Shaping an antibody Fv against a loop of SpdB2

A tyrosine flanked by a proline and an arginine is the most distinctive residue of this site on the Streptomyces protein SpdB2. It lies in a proline-rich loop, and neighbouring strand and helix residues complete the surface.

The target sequence is: MADLTPTPASPGVHVSKPSPYRPATASYACGCGKTRQAQGDDQARELVAAWTDHRSACSGRKESA

The starting Fv is: VH: EVKLVESGGGLVKPGGSLKLSCAASGFSLEHYTMSWIRQTPEKRLEWVATITPFFGLKYYPDSVKGRFTISKDNARNTLYLQMSSLRSGDTALYYCTRWDSSKQRFDVWGQGTTVTVSS VL: DVLMTQTPLSLPVSLGDQASISCRSSQSLLAEDGFSPLEWYLQKPGQSPKLLIYKASNRYSGVPDRFSGSGSGTDFTLKISRVEAEDLGVYYCFQGYDPPYTFGSGTKLEIK

Folding the sequences together gives this model.
């Protein structure tokens, strides 16, 4: 039972699919402060896609509003 | 019509290799969890391998891990099982199956292809 | 490994009888979502297995309502309220909860 949940201090994406017959879970965090979590295969796939898009567009640093 | 058709079985000596194919029609195999399940001469059903559309993850029992590889070709709509280091205990009728993850069940089975491992 | 024990191994019946087949797992199959990934299949001679019941109690499309599944955790039952000739064959349970994923040894339903 590993807890590899990303944080803004340790950014990335984590996906867990222990059985092909049970739903997946996923989470991501960016150094900019954004975090997301998902439960379900479709929701986890969408989260990974969102992380990929965010990562390609974001510096990973916090910005003032 | 949703259909699965297995092929590539045959007689092989221990230590040999064989590649099974499963042609899917009536649905896109890319979007489904697909499995190989075998039936022994004693009529026991055994799970052999699963590939999921979720990042192409592959799952095997310890009894075949390192010897069998499940794979797919989405353009040909075909599932494969590459078997190596075959043993007499691998003698079986090999079925290809589709898992419906929304309803969580195996809903489509092929007719099977027979693999016989004999000296 | 999760062992799936089916009883009886052979079940002789007369047409019209009720039949009851048991499947017991060596570990709980209760998932966090409250369901058990436990299925029942029927294999007729010369055919591939066909799904009857999924998630322990849900009938697959086209399966007659004389078939019912029940149970949770470790003990599961398939009942046939009035056996017909087309119901004869070998019944298997399956767990998709914990690897290696396993089938029961089978129960042959046959005429006395």
């Amino acid at each position: 039972m590993a807890d590899l949940t990303p944080t803004p201090a340790s950014p990335g994406v984590h996906v867990s699919k222990p059985s092909p017959y049970r739903p997946a879970t996923a989470s991501y965090a960016c150094g900019c402060g954004k975090t997301r979590q998902a439960q379900g295969d479709d929701q986890a796939r969408e989260l990974v896609a969102a992380w990929t898009d965010h990562r390609s567009a974001c510096s990973g640093r916090k910005e003032s509003a | 019509e949703v259909k699965l058709v297995e092929s590539g079985g045959g007689l092989v000596k221990p230590g040999g290799s064989l590649k099974l194919s499963c042609a899917a029609s009536g649905f896109s195999l890319e979007h489904y969890t697909m499995s190989w399940i075998r039936q022994t001469p004693e009529k026991r059903l055994e799970w052999v391998a699963t590939i999921t559309p979720f990042f192409g993850l592959k799952y095997y029992p310890d009894s075949v891990k390192g010897r069998f590889t499940i794979s797919k070709d989405n353009a040909r709509n075909t599932l494969y099982l590459q078997m190596s280091s075959l043993r007499s205990g691998d003698t079986a009728l090999y079925y290809c199956t589709r898992w419906d993850s929304s309803k969580q069940r195996f809903d489509v089975w092929g007719q099977g292809t027979t693999v016989t491992v004999s000296s | 490994d999760v062992l799936m024990t089916q009883t009886p191994l052979s079940l002789p019946v007369s047409l019209g009888d009720q039949a009851s087949i048991s499947c017991r797992s060596s570990q709980s199959l209760l998932a966090e979502d409250g369901f058990s990934p436990l299925e029942w299949y029927l294999q007729k001679p010369g055919q591939s297995p066909k799904l009857l019941i999924y998630k322990a109690s849900n009938r697959y499309s086209g399966v007659p309502d004389r078939f019912s599944g029940s149970g949770s955790g470790t003990d599961f039952t398939l009942k046939i309220s009035r056996v017909e000739a087309e119901d004869l064959g070998v019944y298997y349970c399956f767990q998709g909860y914990d690897p290696p994923y396993t089938f029961g040894s089978g129960t042959k339903l046959e005429i006395k």

Numbering is sequential along each chain. Binder residues are marked VH or VL, and each mutant is compared with the working design, the best so far. All structures and binding changes are computed rather than measured.

The first mutant, VH F55L, replaces a CDR-H2 ring that rests on target V48. Predicted affinity worsens. The model cannot place this mutant reliably, but leucine may cover the hydrophobic helix residue less well.

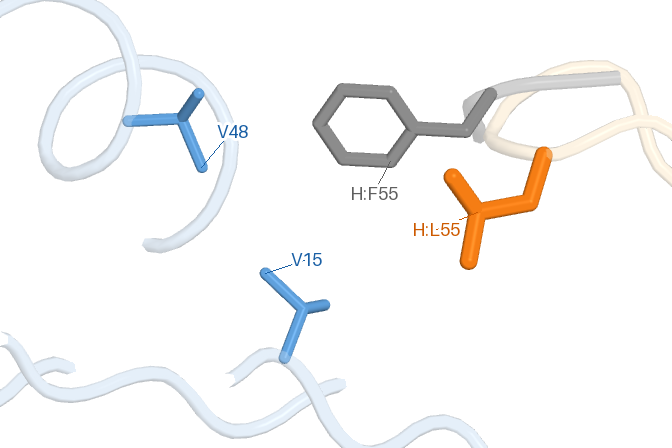
VH F55L with target V15 and V48, showing the old side chain in gray, the new in orange and the target's residues in blue. Each close-up shows one of several predicted models, with close polar atoms joined by dashes; only those that persist from model to model count as bonds in the text.

VH S35W replaces a CDR-H1 serine that hydrogen-bonds to target Y21. The working design is expected to remain the better binder. No dependable pose emerges; tryptophan removes the hydroxyl and probably crowds the tyrosine.

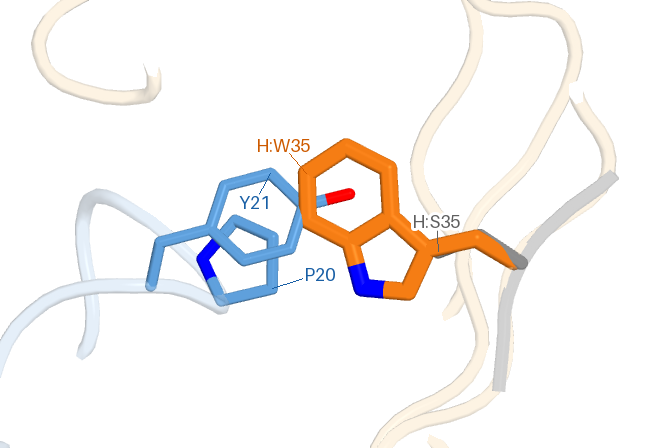
VH S35W, laid onto the earlier pose, with target P20 and Y21.

VH F54I alters a CDR-H2 residue touching target V15, K17, A24, D41 and A44. The predicted direction of binding is downward. The new contacts are uncertain, though a β-branched side chain may fit this spot poorly.

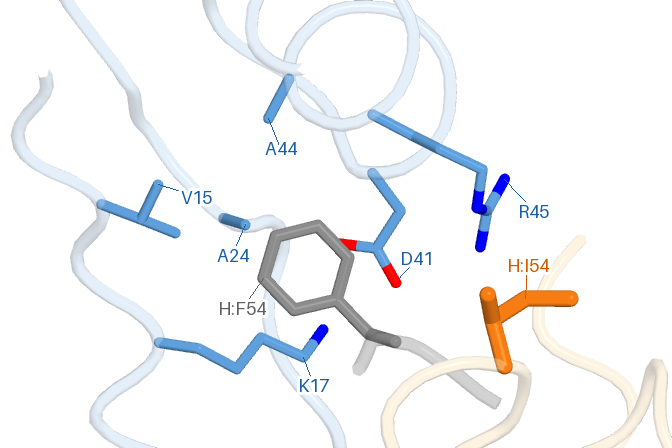
VH F54I, laid onto the earlier pose, with target V15, K17, A24, D41, A44 and R45.

VL Y97R puts a positive charge where a CDR-L3 tyrosine lies against target R22. Binding holds steady in the model, and the mutation is not kept. Repulsion might be expected, and without a trustworthy pose the tolerance is unexplained.

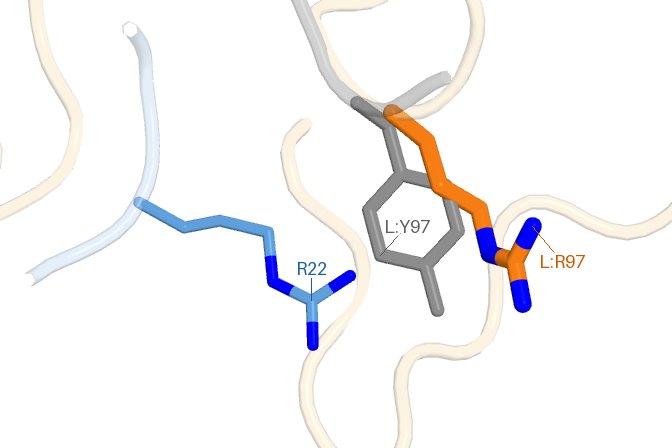
VL Y97R with target R22.

VH W99I removes the CDR-H3 indole that meets target Y21. With this mutation, binding is predicted to go down. The pose is unresolved, but isoleucine probably offers the tyrosine too little surface.

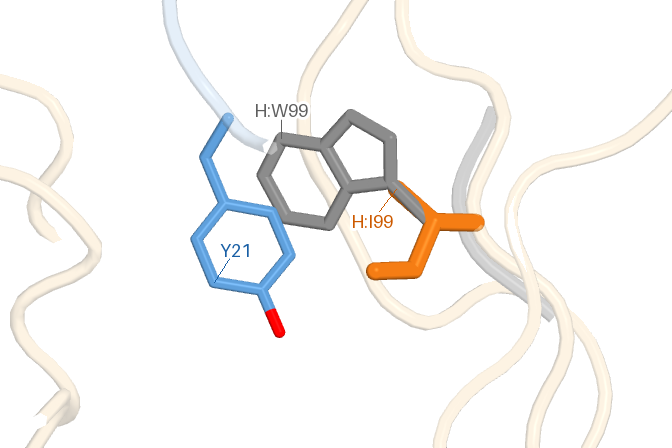
VH W99I, laid onto the earlier pose, with target Y21.

The next mutant combines VH T33Q, VL G96Y and VL Y101V. VH T33 grazes target P20 and Y21, and VL G96 grazes S19 and Y21, while VL Y101 hydrogen-bonds to S19 and lies along S19 to Y21. Computed affinity is maintained, and the working design stands. With no reliable structure, offsetting effects cannot be told from neutral ones.

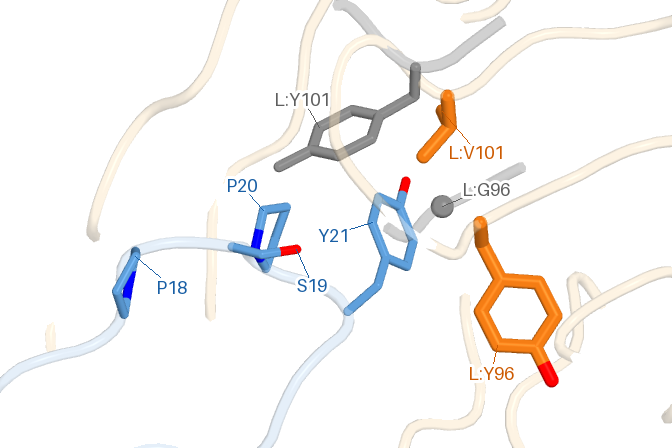
VL Y101V and VL G96Y with target P18, S19, P20 and Y21.

VH S35K again replaces the serine bonded to target Y21. The working design is predicted to bind better than this mutant. Its pose is uncertain, but the results for lysine and tryptophan together suggest limited room.

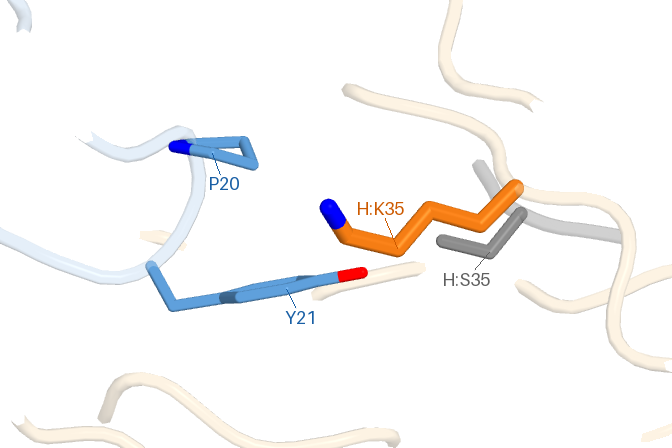
VH S35K, laid onto the earlier pose, with target P20 and Y21.

VL Y101K exchanges the CDR-L3 ring lining target S19, P20 and Y21 for a flexible cation. Modelled binding moves downward. No clear pose results. Since valine is tolerated here alongside other mutations, the charge may matter as well as the missing ring.

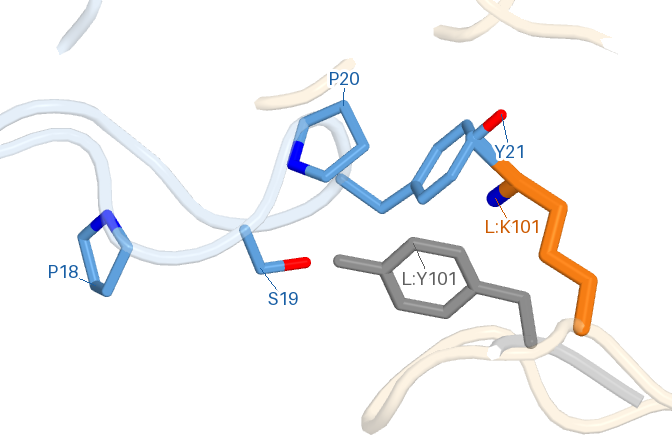
VL Y101K with target P18, S19, P20 and Y21.

VH W99Q substitutes an amide for the indole against target Y21. Binding drops, according to the model. The contacts are again unresolved, but neither a polar nor an aliphatic replacement matches tryptophan, which points to its broad aromatic face.

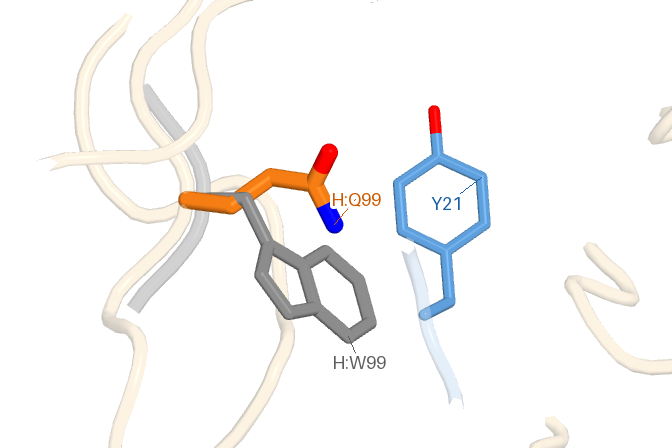
VH W99Q, laid onto the earlier pose, with target Y21.

VH T52F, VL A31I and VL G96L enlarge residues in CDR-H2, CDR-L1 and CDR-L3. The first two have no consistent target contact, and the glycine only brushes target S19 and Y21. Binding is expected to go up, and this becomes the working design. VH F52 now covers target K17, S19 and P20, VL I31 meets Y21 and R22, and VL L96 touches Y21 while making a backbone hydrogen bond to S19.

The pose also shifts: VH S35 and VH T50 lose their hydrogen bonds to target Y21, while VH F54 reaches R45 and VH F55 and VH L57 reach V15. Added hydrophobic packing probably outweighs the losses, although no single mutation can be credited.

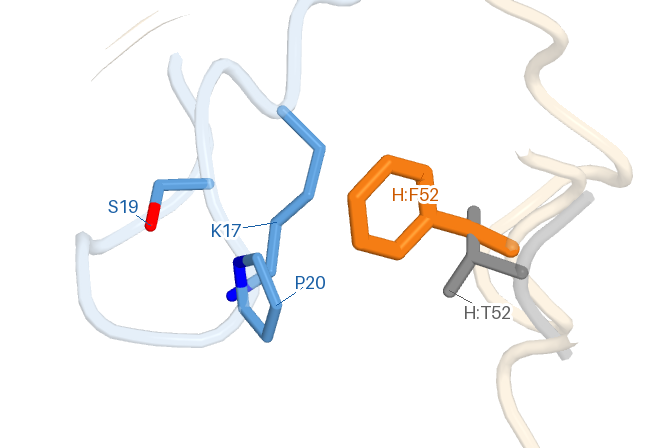
VH T52F with target K17, S19 and P20, the old binder laid onto the new pose.

VL P37A trims a CDR-L1 proline that touches target Y21. Predicted affinity improves, and the mutation is kept. Alanine retains that contact, VL E39 gains packing against target Y21 as VL F35 loses it, and VL E32 reaches target P23. Removing the rigid ring may let CDR-L1 settle more favourably.

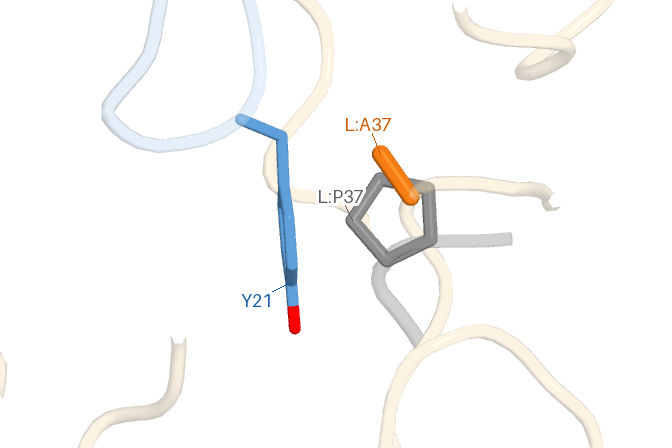
VL P37A with target Y21.

VH F52E, VH W99V and VL L96V change the ring over target K17, S19 and P20, the indole against P20 and Y21, and the leucine beside S19 and Y21. The working design is predicted to remain by far the better binder. VH E52 keeps only target K17 and VH V99 only P20, whereas VL V96 preserves its contacts. Lost aromatic packing is the likely cost, though the mutations are not tested separately.

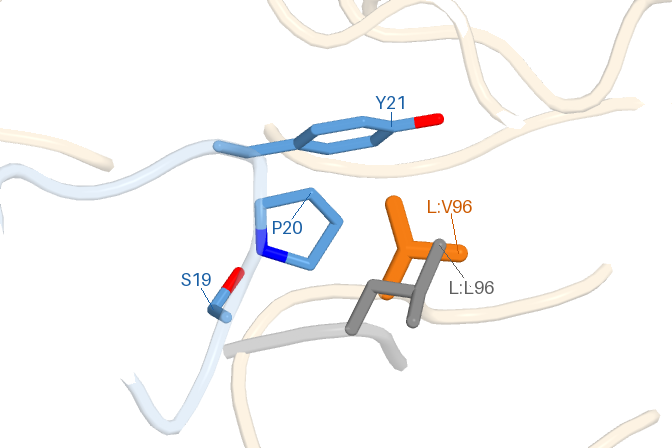
VL L96V with target S19, P20 and Y21.

VH F54Y, VH Y59I and VL P99T come together. Beforehand, VH F54 touches target A24, D41, A44 and R45, VH Y59 hydrogen-bonds to the K17 backbone, and VL P99 rests on P18. The computed direction is steeply downward. VH Y54 retains only target D41 and R45, the other two new residues scarcely reach their partners, and VH F55 leaves V48. A looser hold on both loop and helix plausibly accounts for the fall.

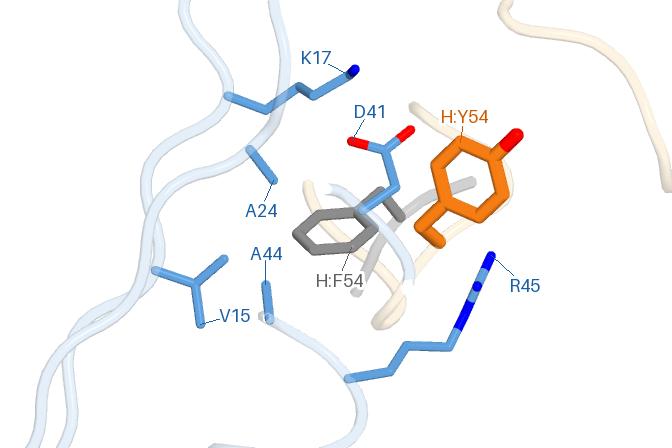
VH F54Y with target V15, K17, A24, D41, A44 and R45.

VH F54L alone replaces the same ring against target A24, D41, A44 and R45. Binding rises in the model, and the mutation joins the working design. Leucine touches only target R45, and VH L57 loses S16 and K17, so the contacts do not explain the gain. Leucine branches further from the backbone than isoleucine and may fit more easily, but the two are tested in different backgrounds.

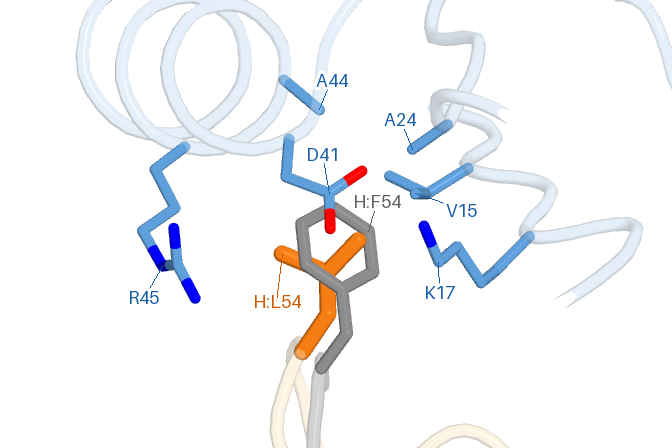
VH F54L with target V15, K17, A24, D41, A44 and R45.

VL Y97W enlarges a tyrosine that now holds target R22 through packing and both backbone and side-chain hydrogen bonds. Binding is predicted to stay flat, so tyrosine remains. Tryptophan keeps the packing and backbone bond, suggesting that the side-chain bond is dispensable or offset by a new one between VL E32 and target Q39.

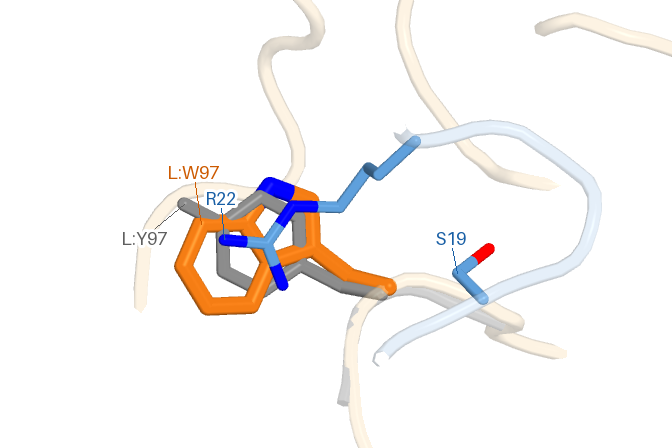
VL Y97W with target S19 and R22.

VL I31E, VL Y97W and VL D98T all alter partners of target R22: the isoleucine lies against it and Y21, the tyrosine bonds to it, and the aspartate forms a salt bridge. Predicted affinity worsens. VL E31 touches only target Y21, and VL T98 merely skims P18 and R22. Because VL Y97W alone is neutral, the lost salt bridge and isoleucine packing are the likelier causes.

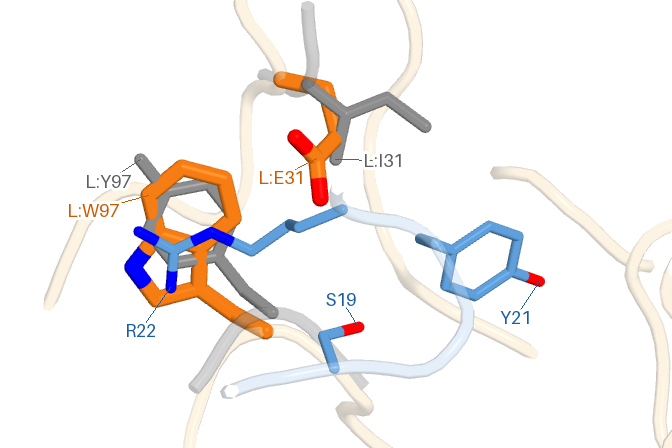
VL Y97W and VL I31E with target S19, Y21 and R22.

The best design overall carries VH T52F and F54L with VL A31I, P37A and G96L. Its interface is modelled with confidence, and it is predicted to bind far better than the starting Fv.

Its sequence is: VH: EVKLVESGGGLVKPGGSLKLSCAASGFSLEHYTMSWIRQTPEKRLEWVATIFPLFGLKYYPDSVKGRFTISKDNARNTLYLQMSSLRSGDTALYYCTRWDSSKQRFDVWGQGTTVTVSS VL: DVLMTQTPLSLPVSLGDQASISCRSSQSLLIEDGFSALEWYLQKPGQSPKLLIYKASNRYSGVPDRFSGSGSGTDFTLKISRVEAEDLGVYYCFQLYDPPYTFGSGTKLEIK

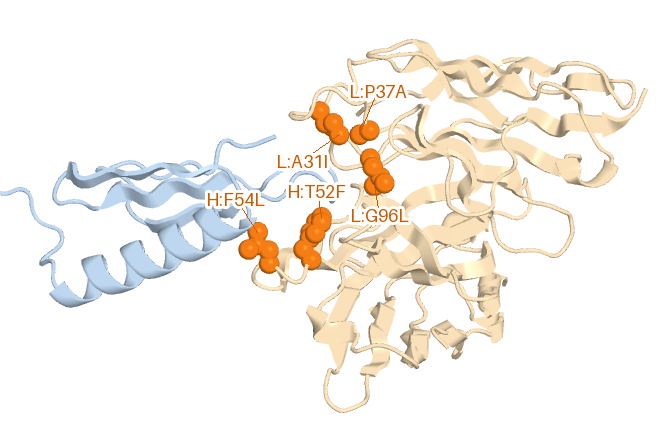
The final complex, with the target pale blue, the binder pale orange and the side chains that differ from the start as orange spheres.

The predictions favour a binder that surrounds target Y21 and its loop with aromatic residues at VH 52 and 99, aliphatic ones at VL 31 and 96, and a small alanine at VL 37. Polar contacts complete the arrangement: VL E39 and the VH Q104 backbone hydrogen-bond to target Y21, VH Y59 and VL Y101 bond to the loop's backbone, and acidic VL E32 and VL D98 pair with target R22. Against the helix, the preferred residues are phenylalanine at VH 55 and, in the final pose, leucine at VH 54, while VL 97 tolerates other large side chains. The predictions argue against bulk at VH 35, smaller residues at VH 99, lysine at VL 101, and combinations that strip contacts from target K17 to R22.